# Side-chain replacements in a minibinder against an NlpC/P60 family protein

The target was an NlpC/P60 family protein from Pseudomonadota.

Target sequence: MMWNKQTAIRYLQTHARPASISSCAQYTREAVQAGGIHLMRTGLAKDYGSSLVGAGFYEVHGDPQPGDVVVIQATGAHTAGHMAMFDGQIWISDFRQLHGFYPGPEYRIHRPAYKIYRHD

Starting minibinder sequence: DIEVIKKMSPKDAFEYIFLSFIFGILASFSPFLVDLYLRLKKEKNPSKKTKKIIKIILILDDISSLINEKIKKLKKKALQ

Structure prediction before any mutation:
Amino acid sequence: MMWNKQTAIRYLQTHARPASISSCAQYTREAVQAGGIHLMRTGLAKDYGSSLVGAGFYEVHGDPQPGDVVVIQATGAHTAGHMAMFDGQIWISDFRQLHGFYPGPEYRIHRPAYKIYRHD
Amino acid sequence: DIEVIKKMSPKDAFEYIFLSFIFGILASFSPFLVDLYLRLKKEKNPSKKTKKIIKIILILDDISSLINEKIKKLKKKALQ
């Protein structure tokens, strides 16, 4: 099995919508799978950490690298949490995130727990 | 969206239509604003004007997010 993070990134860059359509987990999972790694589907973005680890991703700290995946826990009305992939400049989920990995103002205020995952 | 609008109160329907119109305008500029943002962020010594433009883009992004969230709430309420 070969991980192609550039293919995964390109998937998100070509499919991202102008704004969120509440499909961050689907888009990020499909991007990882386009890169050659199968992810076990979970119902909520916040629960994808175990799927990523089971697929050979590992938790990282510090500056993100292209292909890294963030998993963010729930906050307020956003009960599903969030997922996105770093393309080297910005985080992308079902839309391009200009303010970093927290996808919106409520997330940026509350700053729920997150983990960043990488695969070599 | 006609079927969703039919399930709304008159007040909610007006708000949904108005916000969707404003959001459509903002979304039409999104690819240009993303491209401009990425180009400006690469400058090592950005001018005062460049920093102001970046800040305006990020404010527009926040406004778009808030409008999108309100649109989603109105739709969710109607479909309950």

All structures and outcomes described here were predicted by computation, and none was confirmed by experiment.

## V4K and F23Y

The starting design served as the first reference, the best design so far against which a variant was judged. In the binder, V4K replaced a helix 1 valine with no consistent target contact, and F23Y added a hydroxyl to a helix 2 ring resting on target A19. Predicted binding was much weaker. The variant could not be placed on the target with confidence. Position 23 is the likelier cause because it lay at the interface, but the two effects were not separated.

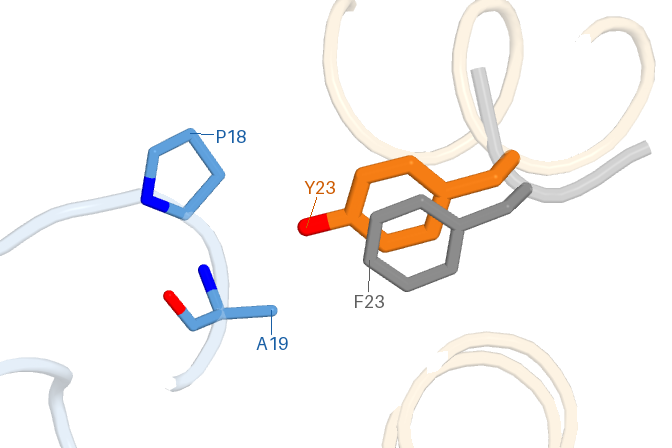
Binder replacement F23Y beside target P18 and A19, with the old side chain gray, the new one orange and target residues blue. Throughout, dashed lines are the polar contacts of just the one model drawn; the discussion ignores those that don't recur across predictions.

## D61N and K72Y

On binder helix 3, D61 lay against target H99, while K72 hydrogen-bonded to target S22 and to both the backbone and side chain of S20. Replacing them with asparagine and tyrosine, respectively, was strongly disfavored by the calculation. No reliable complex emerged. A rigid ring may be unable to reproduce the bonds of a flexible lysine, although the lost charge at position 61 could also have mattered.

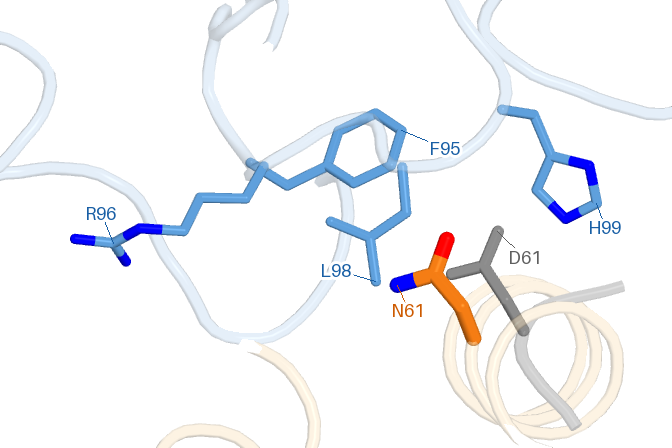
Binder replacement D61N with target F95, R96, L98 and H99.

## K42R

Binder K42, on helix 2, only grazed target Q89. With arginine in its place, predicted binding was essentially unchanged, and the reference was kept. R42 formed a hydrogen bond to Q89, but binder V34 lost its contact with target R96. The gain and loss may have offset each other.

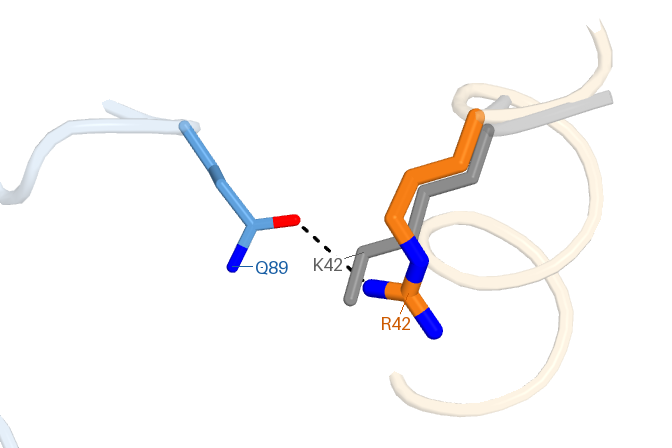
Binder replacement K42R beside target Q89.

## L66M and N68T

This variant altered two helix 3 residues of the binder: L66, which rested on target P105, and N68, which hydrogen-bonded to the backbone of target S20. The pair was predicted to be damaging. M66 made only glancing contact with P105, and T68 brushed target A19 and S20 without the hydrogen bond. Threonine's shorter reach plausibly explains the loss, though N68T was not tested alone.

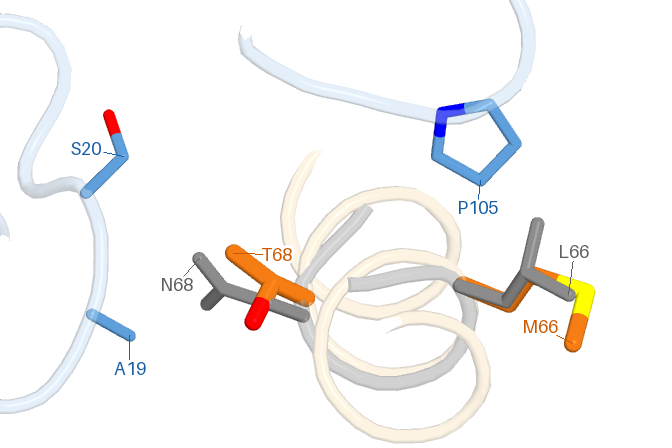
Binder replacements N68T and L66M with target A19, S20 and P105.

## L38E and K42T

Binder L38 and K42 both faced target Q89 from helix 2, the leucine closely and the lysine marginally. When they became glutamate and threonine, predicted binding was far weaker. The calculation found no dependable arrangement of the two proteins. Together the replacements removed nonpolar surface and made this patch more negative, and either change could have hurt.

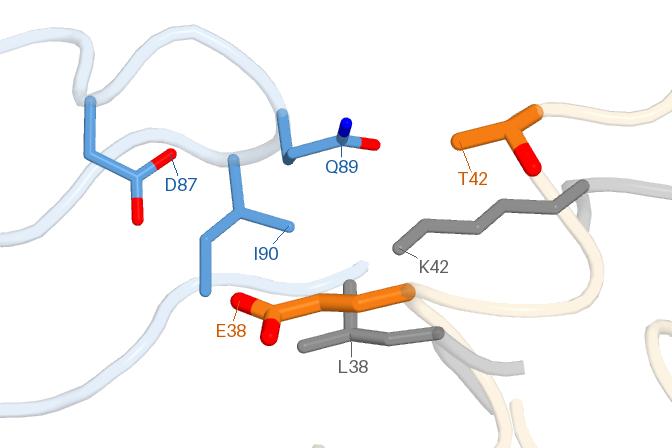
Binder replacements L38E and K42T with target D87, Q89 and I90.

## F23W

The binder phenylalanine lying on target A19 was enlarged to tryptophan. The calculation disfavored the change. W23 kept the A19 contact and also reached target P18, so the contacts alone do not explain the result. The larger ring may have fitted this loop less comfortably despite touching more of it.

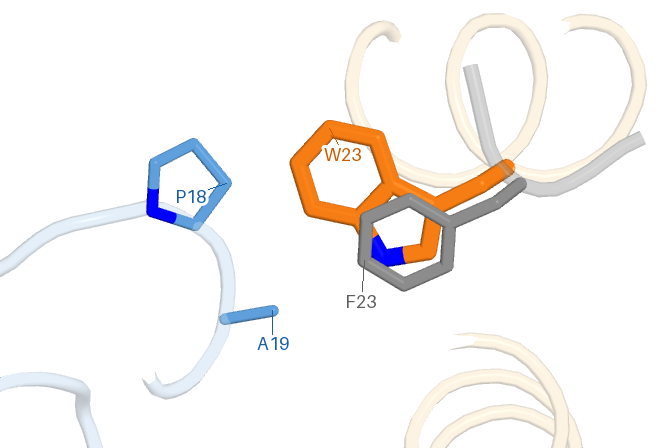
Binder replacement F23W beside target P18 and A19.

## L38P and K72E

Proline replaced binder L38, the neighbor of target Q89, and glutamate replaced binder K72, the hydrogen-bond partner of target S20 and S22. This combination was predicted to be severely damaging. No trustworthy binding geometry was obtained. Either replacement could be responsible, since proline interrupts a helix's backbone hydrogen bonds and a carboxylate cannot donate hydrogen bonds as lysine does.

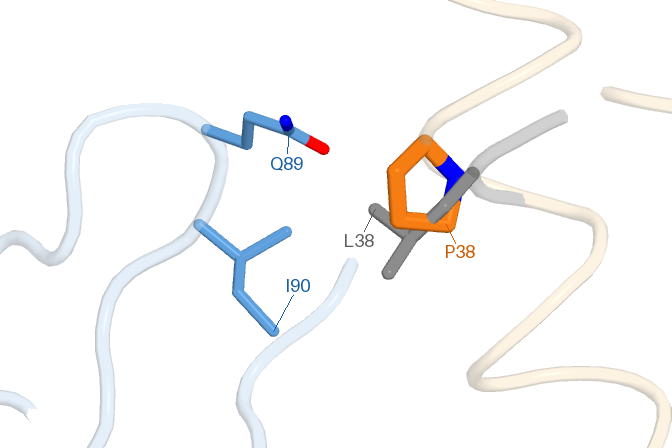
Binder replacement L38P with target Q89 and I90.

## V34F and L58Q

Both binder positions bordered target L98. V34, on helix 2, also touched target R96, while L58, on helix 3, met target H99 and hydrogen-bonded to it through its own backbone. Predicted binding fell steeply with phenylalanine at 34 and glutamine at 58. The binder's placement became uncertain. Added bulk, added polarity or both may have spoiled the nonpolar cluster around L98.

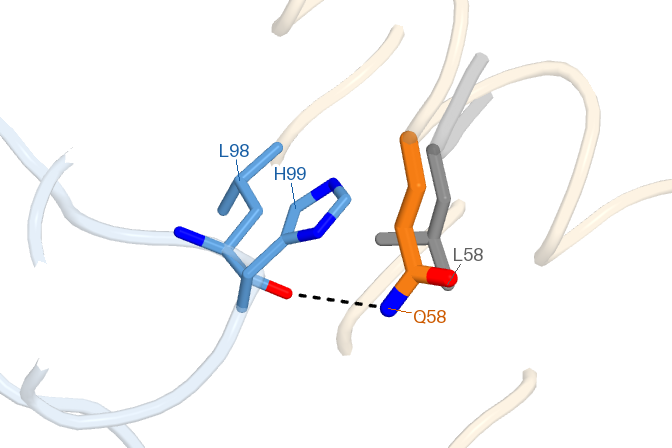
Binder replacement L58Q with target L98 and H99.

## K7G and L66V

Binder K7, on helix 1 and without a lasting target contact, became glycine, and binder L66, against target P105, was shortened to valine. The pair was predicted to be tolerated but offered no gain and was not retained. Neither new residue engaged the target consistently, and binder S65 also lost its packing against P105. These particular contacts with the proline apparently contributed little.

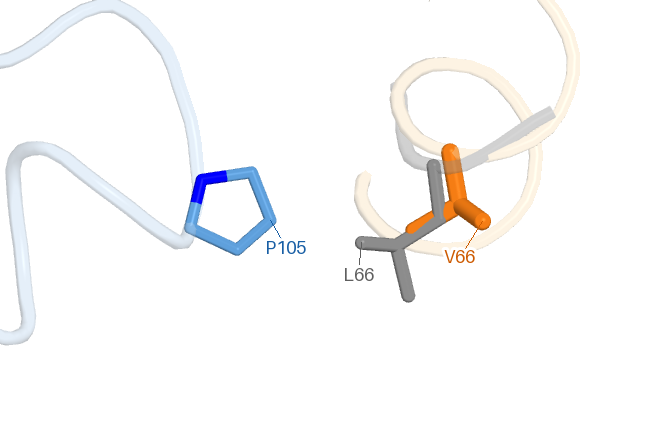
Binder replacement L66V beside target P105.

## L66V

The same shortening of the binder leucine on target P105 was next made with K7 intact. Predicted binding stayed level with the reference, which remained the starting design. V66 again had no persistent target contact. The leucine thus seemed dispensable, which points toward N68T as the costlier half of the earlier pairing with L66M.

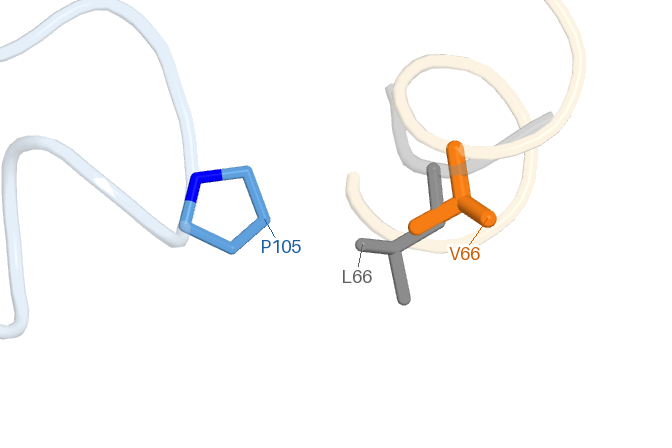
Leucine and valine at binder position 66 (L66V), with target P105.

## A27T

Binder A27, one turn along helix 2 from F23, scarcely reached target P18. Threonine at this position was predicted to be advantageous, and the variant became the reference. T27 sat against the proline ring. Its branched side chain probably filled a small space that alanine's methyl group had left open.

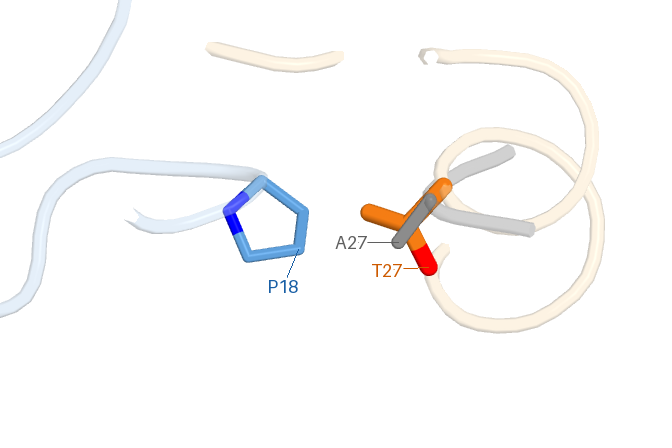
Binder replacement A27T beside target P18.

## F23G

In the design now carrying T27, glycine removed the binder ring that covered target A19. Predicted binding was much weaker. G23 made no stable contact, and binder N68 lost its hydrogen bond to the target S20 backbone. A new bond from binder S30 to the target P18 backbone did not compensate. Taken with the tryptophan result, this suggests that phenylalanine was well sized to seat the binder against this loop.

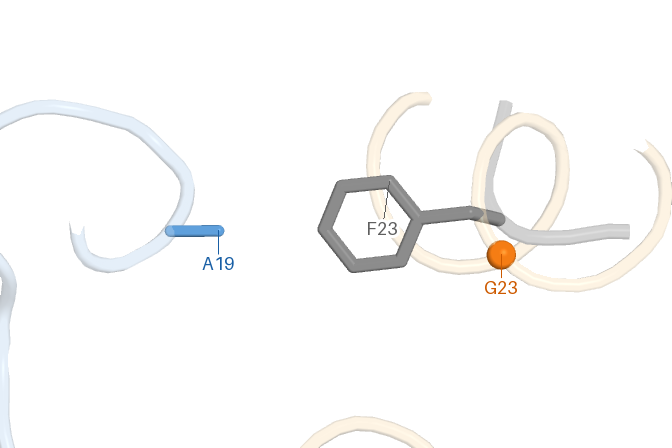
Binder replacement F23G beside target A19.

## L38E

Glutamate replaced the binder leucine next to target Q89, this time with K42 unchanged. The calculation strongly disfavored it and gave no convincing model of the complex. L38E therefore sufficed for a large loss without K42T. A carboxylate is costly to withdraw from water, and the site probably needs a nonpolar, helix-compatible residue, a reading that also fits the proline variant.

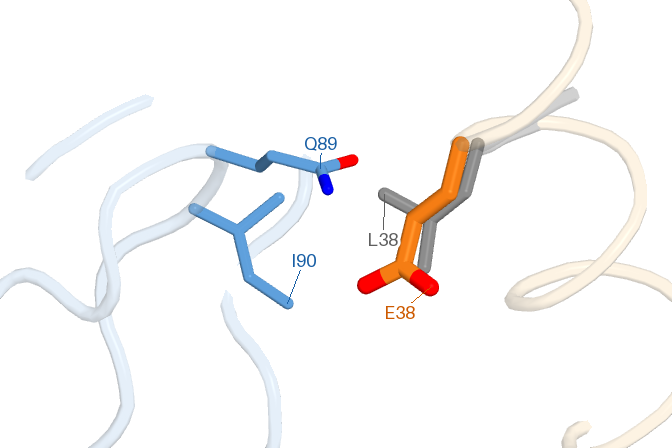
Binder replacement L38E with target Q89 and I90.

## L58Y and D62N

Binder L58 lay against target L98 and H99. One turn away, binder D62 hydrogen-bonded to H99, touched target P105 and formed a salt bridge with target R108. Introducing tyrosine and asparagine together was predicted to be highly damaging. Y58 preserved the H99 contacts but lost L98. N62 stayed on P105, lost the H99 bond and exchanged the salt bridge for a hydrogen bond to R108. Poorer nonpolar packing and the missing charge pair may both have contributed.

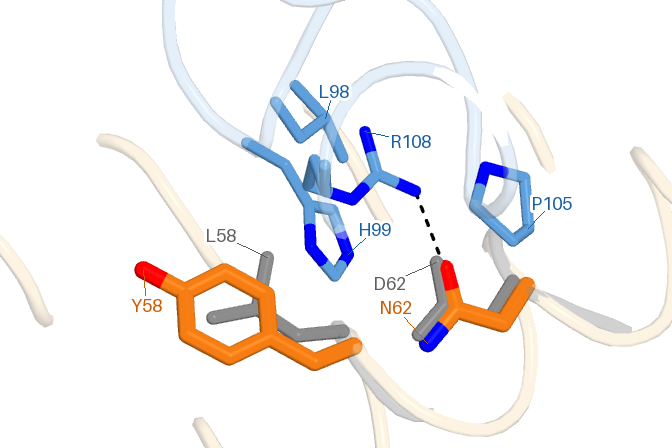
Binder replacements D62N and L58Y with target L98, H99, P105 and R108.

## T27I and E69D

Binder T27, in contact with target P18, became isoleucine, while binder E69, which skimmed target H78 from helix 3, became aspartate. Predicted binding was stronger, and both were carried forward. I27 touched target P18 and A19 only lightly, D69 hydrogen-bonded to H78, and binder L38 gained contact with target I90. The benefit may have come from the new bond or a small shift across the interface, and cannot be assigned to either replacement.

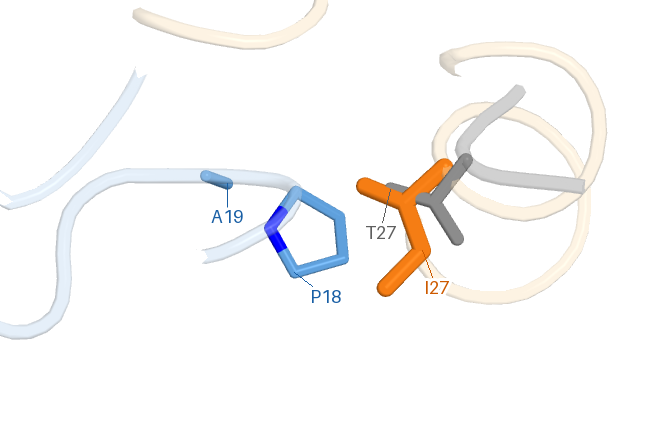
Binder replacement T27I beside target P18 and A19.

## D62I

In the new reference, binder D62 still touched target P105 and paired with target R108. Replacing it with isoleucine greatly weakened predicted binding. I62 lay against target H99 instead, the salt bridge vanished, and binder K72 lost its bond to the target S20 backbone. Both variants that removed this charge fared badly, which suggests that a carboxylate opposite R108 was important.

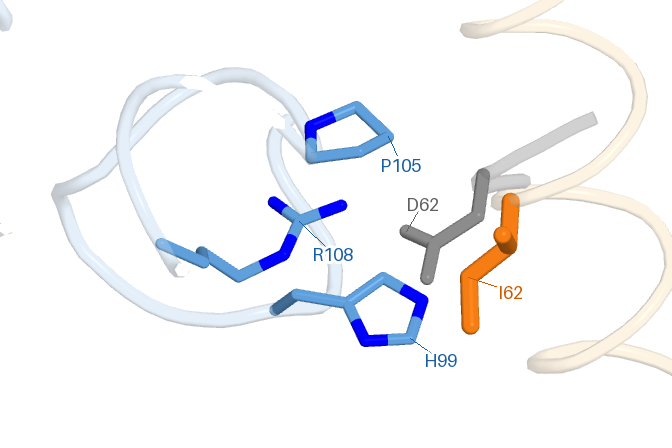
Binder replacement D62I with target H99, P105 and R108.

## S65Y

Binder S65, on helix 3, made only faint contact with target P103, G104 and P105. The much larger tyrosine was favored by the calculation and entered the reference. Y65 fitted against all three residues and target F95. Binder D61 also gained contact with target L98, and binder D62 with target H99, while binder L38 left target I90. Glycine leaves the backbone accessible and prolines pair well with aromatic rings, so tyrosine probably covered a surface that serine was too small to use.

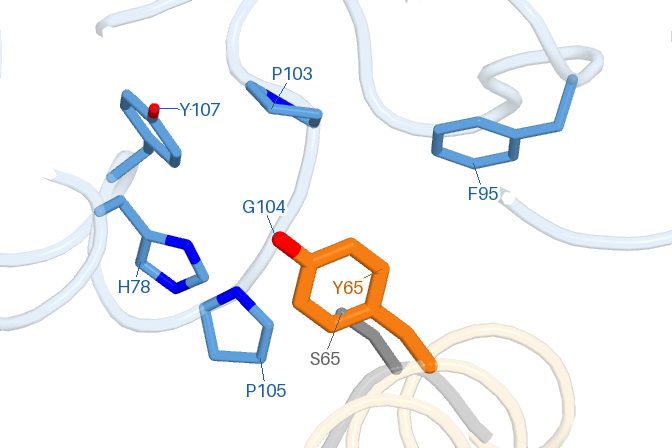
Binder replacement S65Y with target H78, F95, P103, G104, P105 and Y107.

## S64K and D69E

On binder helix 3, lysine replaced S64, which had no regular target partner. Binder D69, by then only just touching target H78, reverted to glutamate. The pair was predicted to be advantageous and was adopted. K64 hydrogen-bonded to the backbone of target P18, whereas E69 remained marginal at H78. The long lysine reaching a backbone carbonyl is the more plausible source of the gain, although it was not tested separately.

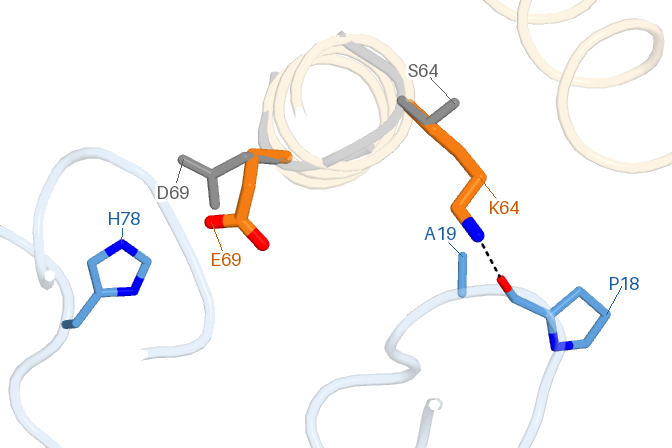
Binder replacements S64K and D69E with target P18, A19 and H78.

## The design carrying A27I, S64K and S65Y

This last variant was the best overall. It differed from the start by A27I, S64K and S65Y, its interface was modelled with confidence, and its predicted binding was much stronger than that of the starting design.

Final minibinder sequence: DIEVIKKMSPKDAFEYIFLSFIFGILISFSPFLVDLYLRLKKEKNPSKKTKKIIKIILILDDIKYLINEKIKKLKKKALQ

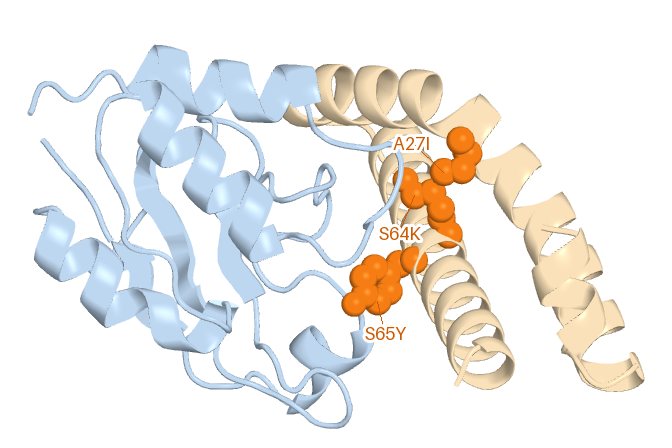
The final complex, with the target pale blue, the binder pale orange and side chains that differ from the start as orange spheres.

## What the predictions favor against this target

Along the target loop from P18 to S22, the predictions favored well-sized packing groups beside hydrogen-bond donors. In the binder, this meant phenylalanine at 23 against target A19 and a branched threonine or isoleucine at 27 against target P18. Binder K64, N68 and K72 bonded to the loop's backbone.

Around target L98, H99 and Q89, the favored designs kept binder V34, Y37, L38 and L58 as a largely nonpolar surface, with D61 alongside. They also kept aspartate at binder position 62 opposite target R108, and gained from tyrosine at 65 against target F95 and P103 to P105. Binder positions 42, 66 and 69 accepted certain conservative replacements.

The clearest changes to avoid were removing or enlarging the ring at binder position 23, placing a negative charge at 38 and removing the one at 62. Replacements at 34, 58, 61, 68 and 72 were disfavored only in pairs, so their individual requirements are less certain. Predicted gains came from variants that altered lightly engaged or unused positions while leaving the established anchors in place.